Interface mutations in a minibinder for a bacterial HTH cro/C1-type domain-containing protein

The site on this bacterial HTH cro/C1-type domain-containing protein posed a problem of mixed chemistry. Aliphatic and aromatic side chains lay alongside acidic and basic groups and exposed backbone, so a binder had to cover nonpolar surface while accommodating polar atoms that are costly to remove from water.

Target sequence: MSNSSTTTDADRIDPIHPGEVLMEDFIEGFGITQNKLATAIGVPPRRINEIVHGKRGITADTAVRLAKYFGTSAELWMNLQSHYELRLERRALREQLESIVPLQSVA

Starting binder, a helical protein of 75 residues: DLEDIRELINVVIYKIENLQKYKDPKEYKQKVLRKIDLLIRAAKRAKKEAETEEEREEAQESEETLKLLRRILRQ

The two are predicted to dock like this:
């Protein structure tokens, strides 16, 4: 396979929903099911399913529960969630942000 | 985006620290190596596109950290 060290548009990382991380790196990685996780942390299975499919964000409540179960910090989940939201919002508001004039410094 | 790269490096570190707990550590190691390679390319792009010296230095540190993690994991 050809590996070239380049910085092209194809190398950009799309915004990653924290549910993708949860599914790939935790649920699948440890070989558990969404239902087992939901039961273990005391949330409805629908919540886990919606998070994994990118339809629901991770709240602080869920982040604390995931942190306890997996042995991560709660901040891991909250930071993934907040970075995702900010990237989506910056894209959605691109035109509106161009209209906002930054506060100018006052000498 | 540097903030995304930083958080994903933290996920990679967790994966490495917990590698032996995974169902199939050999397969999972290869998945982690592929994610590291993706993140190295993203860090190089972030370094090229950096608008401030602080952004460039952070991208460089991320690239160096990822290369170290990759070297350790391949050993």
């Amino acid at each position: 396979m050809s590996n070239s060290s380049t910085t092209t548009d194809a190398d950009r990382i799309d915004p990653i929903h924290p549910g993708e991380v949860l599914m790939e790196d935790f649920i699948e990685g440890f070989g558990i099911t969404q239902n087992k996780l939901a039961t273990a942390i005391g949330v409805p299975p629908r919540r886990i399913n919606e998070i994994v499919h990118g339809k629901r964000g991770i709240t602080a409540d869920t982040a604390v529960r995931l942190a306890k179960y997996f042995g991560t910090s709660a901040e891991l989940w909250m930071n993934l969630q907040s970075h995702y939201e900010l990237r989506l919002e910056r894209r959605a508001l691109r035109e509106q942000l161009e209209s906002i004039v930054p506060l100018q410094s006052v000498a | 985006d540097l903030e995304d790269i930083r958080e994903l490096i933290n996920v990679v570190i967790y994966k490495i620290e917990n590698l032996q707990k995974y169902k199939d550590p050999k397969e999972y190691k290869q998945k982690v190596l592929r994610k590291i390679d993706l993140l190295i390319r993203a860090a190089k792009r972030a370094k090229k596109e950096a608008e401030t010296e602080e952004e460039r230095e952070e991208a460089q540190e991320s690239e160096e950290t990822l290369k170290l993690l990759r070297r350790i994991l391949r050993q």

All structures were computed rather than measured, so every effect on binding is a prediction. Each candidate carried one mutation and was compared with the template, the best design up to that point. Mutated positions always refer to the binder.

(1) The first candidate changed Y to H at position 22, in the loop after helix 1. The tyrosine had hydrogen-bonded to the backbone of target D25 and rested against target G29 and F30. The mutation was predicted to weaken binding and was set aside. No reliable bound arrangement emerged, possibly because the shorter histidine could not reach the backbone while covering the neighboring surface.

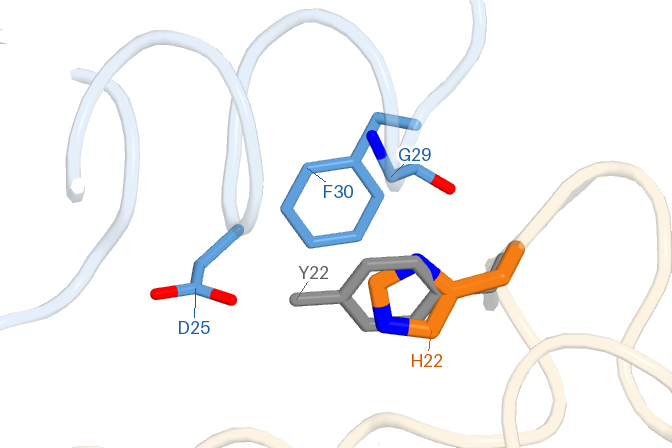
Y to H at position 22 is shown with the old side chain in gray, the new one in orange, and target D25, G29 and F30 in blue. Throughout, dashed lines are the polar contacts of just the one model drawn; the text follows the consensus of the predictions, so the two can differ.

(2) In helix 2, A to M at position 42 replaced a methyl group that touched target I13. Predicted affinity was about the same, and the template was retained. Methionine made no persistent target contact, although binder Y28 now met target G29. The added nonpolar bulk apparently found nothing useful to cover.

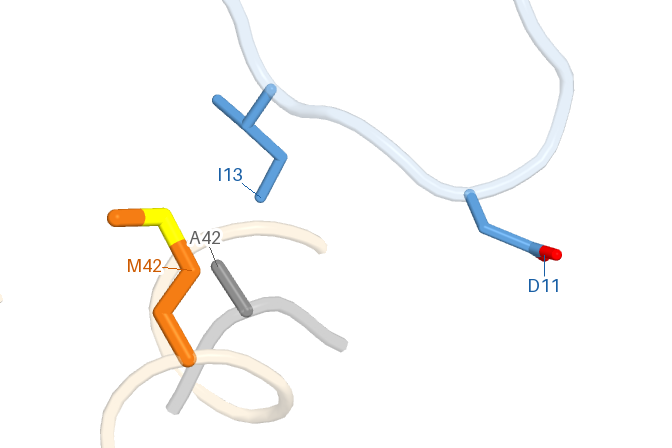
A to M at position 42 is shown with target D11 and I13.

(3) The mutation E to I at position 7 removed a helix 1 glutamate that lay against target N79 and H83. This candidate was predicted to bind better and became the template. Isoleucine kept those neighbors and added target L80, which suggested that the patch suited a hydrocarbon better than a partly buried carboxylate. Elsewhere, binder D1 and D4 gained hydrogen bonds to target H83 and binder D4 reached target I16, while binder K23 lost its backbone hydrogen bond to target G29.

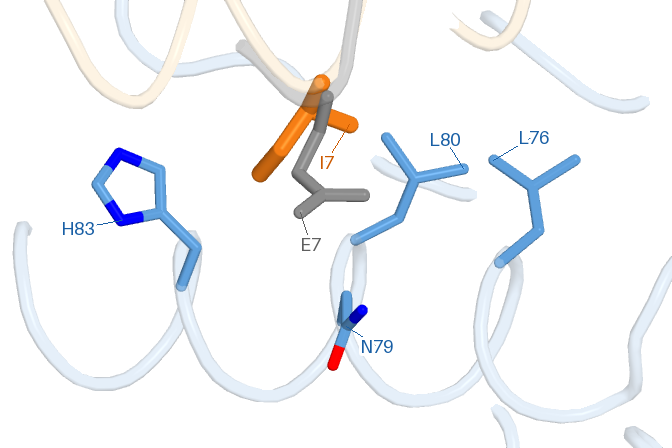
E to I at position 7 is shown with target L76, N79, L80 and H83.

(4) Further along helix 1, Y to W at position 14 altered a residue that contacted target F26, F30, F70 and T72 and hydrogen-bonded to the F70 backbone. Predicted affinity decreased sharply, so tyrosine stayed. The complex could not be modeled with confidence. Tryptophan is wider and lacks the hydroxyl, so it probably matched neither the shape of this aromatic pocket nor its backbone partner.

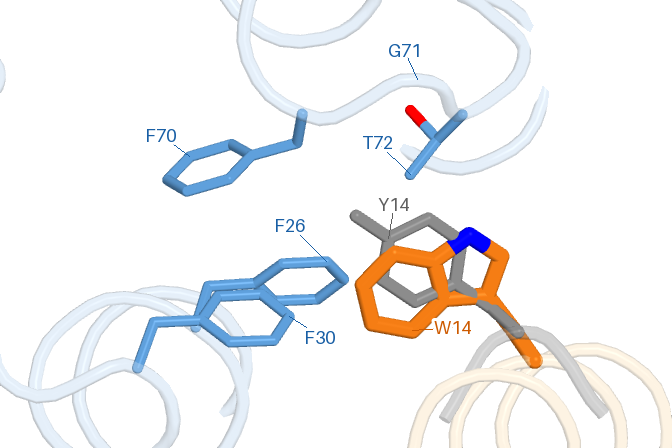
Y to W at position 14 is shown among target F26, F30, F70, G71 and T72.

(5) The next candidate carried I to W at position 5, where the helix 1 isoleucine had no consistent target contact. It was predicted to bind far worse and was dropped. Its placement on the target was uncertain, and no direct contact of the isoleucine explained the loss. The large indole may have disturbed the binder's own packing or its approach to the target.

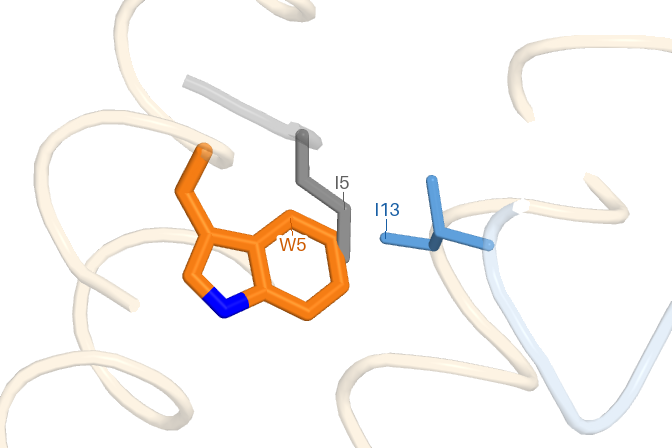
I to W at position 5 is shown near target I13.

(6) The same isoleucine, still without a regular target partner, was changed from I to Y at position 5. Predicted affinity decreased, leaving the template as it was. Tyrosine reached target I13, binder D4 leaned on target H83, and binder K23 recovered its bond to target G29. However, binder V11 lost contact with target D25, and binder Y14 lost its packing against target F70. A ring here may have shifted the helix at the expense of contacts farther along it.

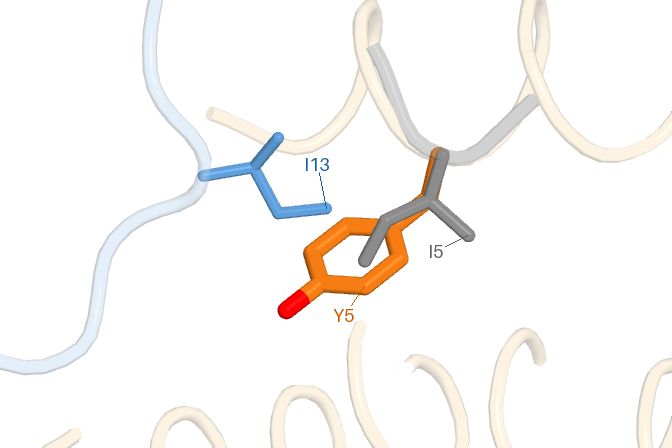
I to Y at position 5 is shown near target I13.

(7) Late in helix 1, N to W at position 18 replaced an asparagine that only grazed target F30. This was predicted to weaken binding greatly, and asparagine was kept. No dependable bound structure was obtained. Although a nearby phenylalanine can offer aromatic packing, there was perhaps too little room for an indole.

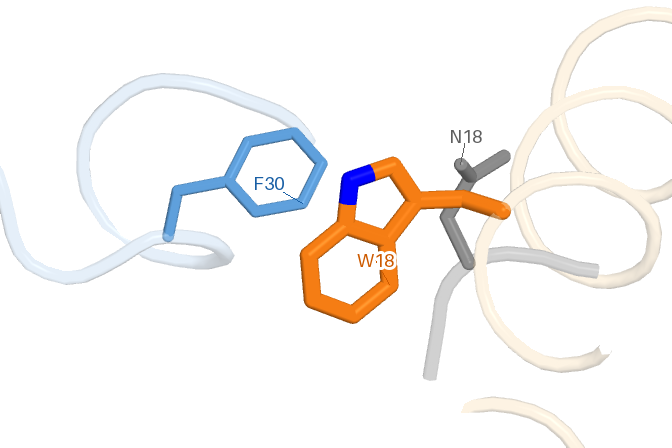
N to W at position 18 is shown beside target F30.

(8) The mutation K to Q at position 15 removed a helix 1 lysine that lay against target D25 and formed a salt bridge with it. Predicted affinity increased greatly, and the candidate became the template. Glutamine hydrogen-bonded to target D25. Binder K23 regained its backbone bond to target G29 and binder D4 settled against target H83, while binder V11 lost contact with target D25. A neutral amide may have satisfied the carboxylate at a lower desolvation cost than lysine, though the contacts alone did not explain the size of the gain.

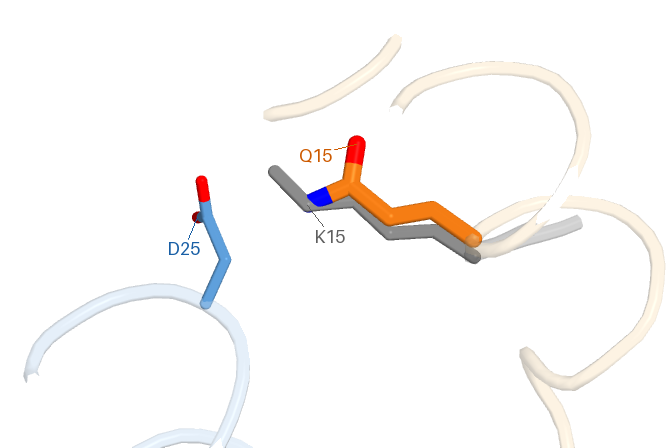
K to Q at position 15 is shown with target D25.

(9) In helix 2, Y to R at position 28 replaced a tyrosine that hydrogen-bonded to target D25 and to the backbone of target E24. The change was predicted to strengthen binding and was carried forward. Arginine preserved the backbone bond and formed a salt bridge with target D25. Binder K35 lost its own salt bridge to that aspartate, binder Q15 went from hydrogen bonding to simple contact with it, and binder V11 gained contact with target V21. The guanidinium group probably suited this acidic patch by supplying both charge and hydrogen-bond donors from a favorable direction.

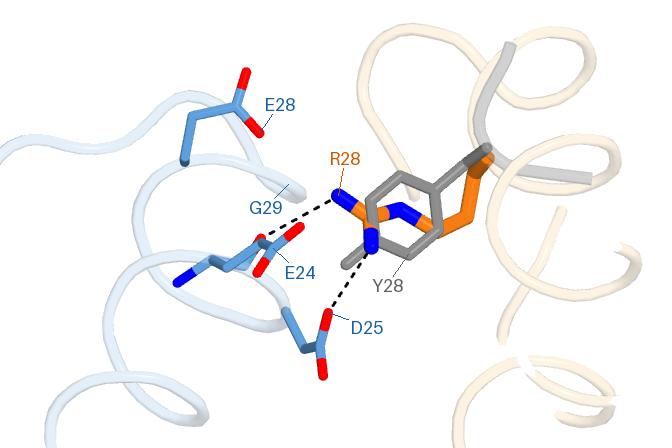
Y to R at position 28 is shown with target E24, D25, E28 and G29.

(10) The helix 3 mutation E to I at position 63 involved a glutamate with no lasting target contact. Predicted affinity was essentially unchanged, and the mutation was not adopted. Isoleucine also stayed clear of the target, consistent with a position outside the interface.

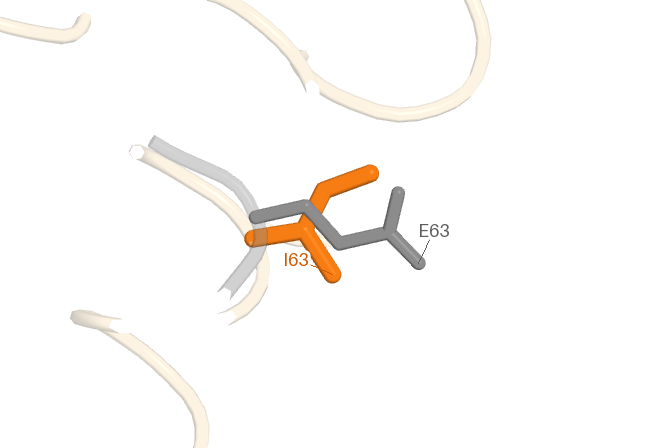
E to I at position 63 is shown with no target residue close enough to draw.

(11) The mutation L to I at position 38 moved the branch point of a helix 2 side chain that did not regularly meet the target. The candidate was predicted to bind about as well as the template, which was retained. Isoleucine made no stable contact either, so the interface probably had little opportunity to distinguish the isomers.

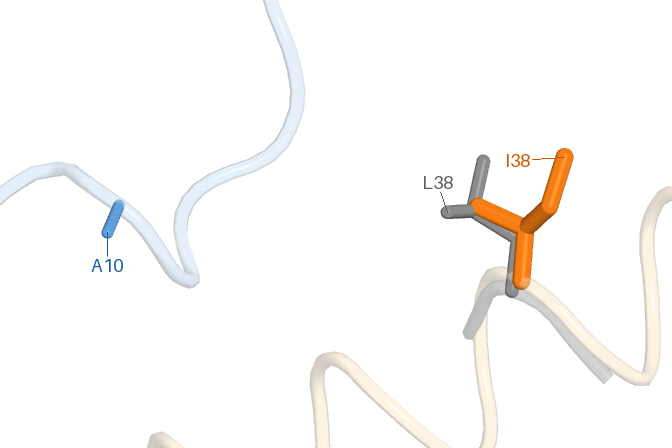
L to I at position 38 is shown near target A10.

(12) Near the start of helix 1, E to D at position 3 shortened an acidic residue resting on target H83. Predicted binding remained similar, and glutamate stayed. Aspartate maintained the histidine contact, while binder D4 lost its packing against target R87. Either length of acidic side chain appeared adequate here.

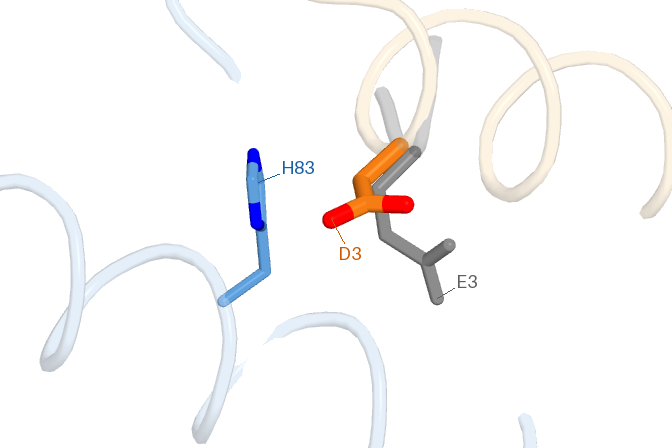
E to D at position 3 is shown beside target H83.

(13) Another helix 1 candidate introduced I to L at position 5, where isoleucine now lightly brushed target I13. There was no appreciable change in predicted affinity, and the template stood. Leucine had no persistent target partner, and binder D1 lost its salt bridge with target R87. Taken with the aromatic variants, this suggested that modest size mattered more here than reaching the target.

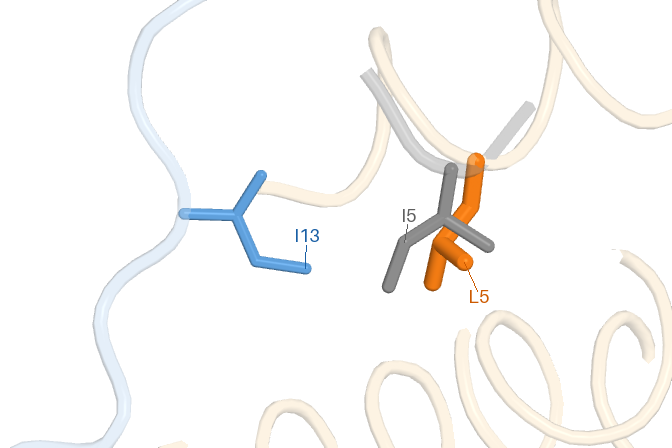
I to L at position 5 is shown near target I13.

(14) The mutation Y to I at position 14 removed the helix 1 ring that sat among target F26, F30, F70 and T72, along with its hydrogen bond to the F70 backbone. The candidate was predicted to bind worse and was not kept. Isoleucine reached only target F26 and T72. Binder N18 moved against target F30, but target R87 lost its salt bridge with binder D1 and its packing with binder D4. Since both larger and smaller replacements fared worse, the pocket seemed to favor tyrosine's particular combination of ring and hydroxyl.

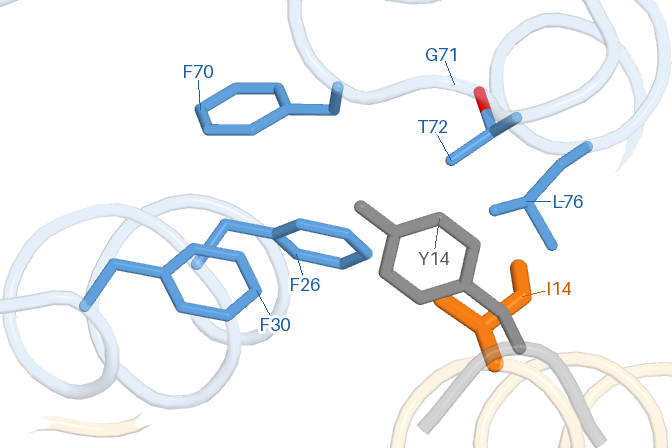
Y to I at position 14 is shown among target F26, F30, F70, G71, T72 and L76.

(15) In helix 2, L to I at position 39 altered a leucine in marginal contact with target I13. Predicted affinity held about level, so leucine was retained. Isoleucine did not consistently touch the target, and binder D4 no longer packed against target R87. The original glancing contact probably contributed little.

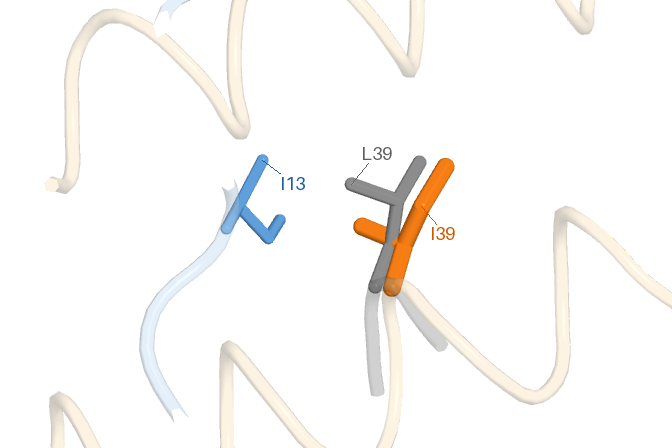
L to I at position 39 is shown near target I13.

(16) The loop mutation K to L at position 23 replaced a lysine that touched target G31 and formed a backbone-to-backbone hydrogen bond with target G29. It was predicted to leave binding much the same and was not carried forward. Leucine preserved both interactions. A main-chain bond needs no particular side chain, which likely explained the tolerance.

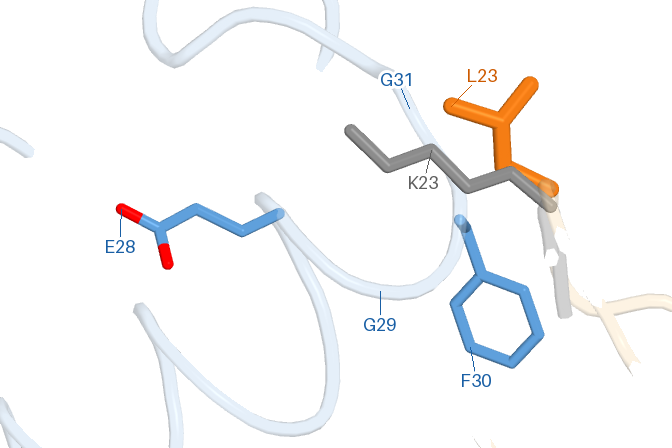
K to L at position 23 is shown with target E28, G29, F30 and G31.

(17) In the same loop, Y to R at position 22 exchanged the tyrosine that covered target G29 and F30 and bonded to the backbone of target D25. A large decrease in predicted affinity followed, and tyrosine remained. The binder could not be placed reliably. Arginine, like histidine, can donate hydrogen bonds, so that ability was apparently insufficient without the shape and reach of the phenol ring.

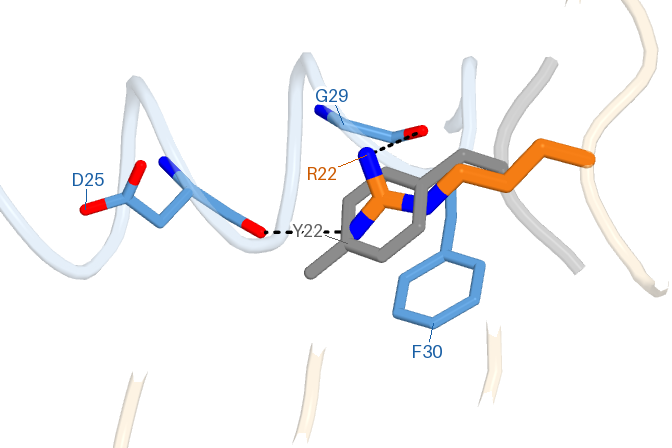
Y to R at position 22 is shown with target D25, G29 and F30.

(18) The mutation L to I at position 8 reshaped a helix 1 side chain lying against target I16. Predicted binding was comparable to that of the template, which stayed in place. Isoleucine kept the contact, although binder D1 lost its hydrogen bond to target H83. This nonpolar spot appeared to accept either branching pattern.

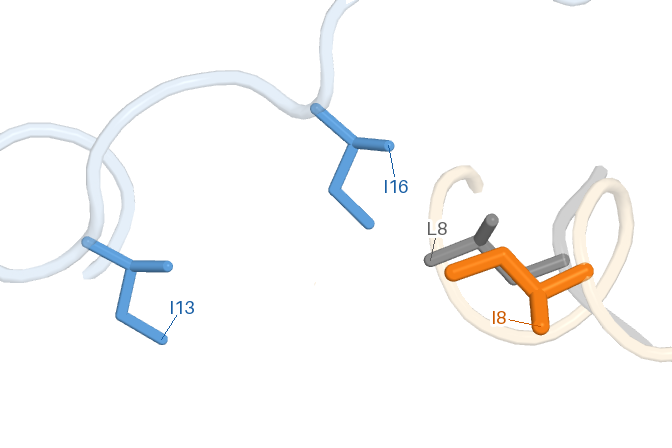
L to I at position 8 is shown with target I13 and I16.

(19) In helix 2, L to H at position 38 put a polar ring where leucine had no sustained target contact. Predicted affinity was again about the same, and the template was kept. Histidine reached target I13, while binder D4 lost its packing against target R87. The new contact was presumably too peripheral to matter, or was offset by that loss.

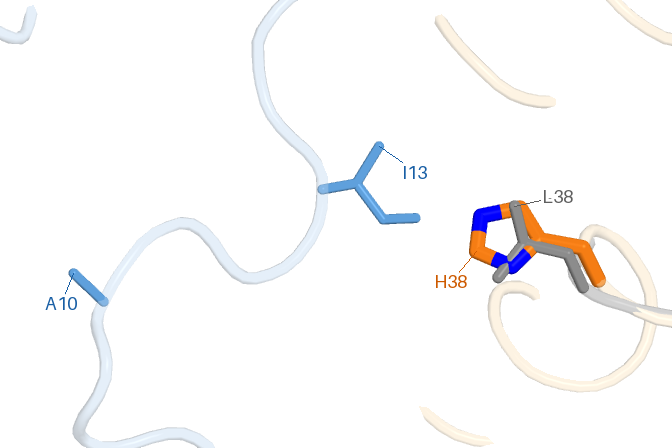
L to H at position 38 is shown with target A10 and I13.

The best design combined E to I at position 7, K to Q at position 15 and Y to R at position 28. It was predicted to bind far better than the starting binder, and its interface was modeled with confidence.

Final sequence: DLEDIRILINVVIYQIENLQKYKDPKERKQKVLRKIDLLIRAAKRAKKEAETEEEREEAQESEETLKLLRRILRQ

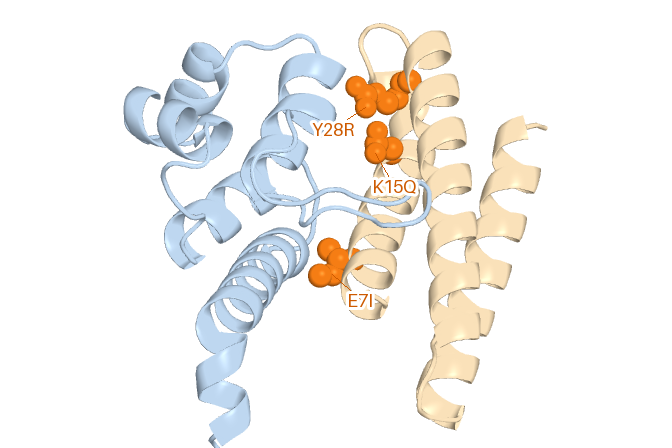
The final complex is shown with the target in pale blue, the binder in pale orange, and the side chains that differ from the start as orange spheres.

Overall, the predictions favored a binder that presented a largely nonpolar face of helix 1. Isoleucine at position 7 covered target N79, L80 and H83, leucine or isoleucine at position 8 met target I16, and the untested valine at position 11 met target V21 and L76. Tyrosine was preferred at positions 14 and 22, where it combined packing around target F30 with hydrogen bonds to the target backbone. Near target D25, the favored arrangement was neutral glutamine at position 15 with arginine at position 28. Acidic residues at positions 1, 3 and 4 faced target H83 and R87, and position 23 bonded through its backbone with either side chain examined.

The predictions disfavored replacing the tyrosines at positions 14 and 22, placing aromatic rings at position 5 or tryptophan at position 18, and leaving glutamate at position 7 or lysine at position 15. The mutations tried at positions 38, 39, 42 and 63 offered no predicted benefit.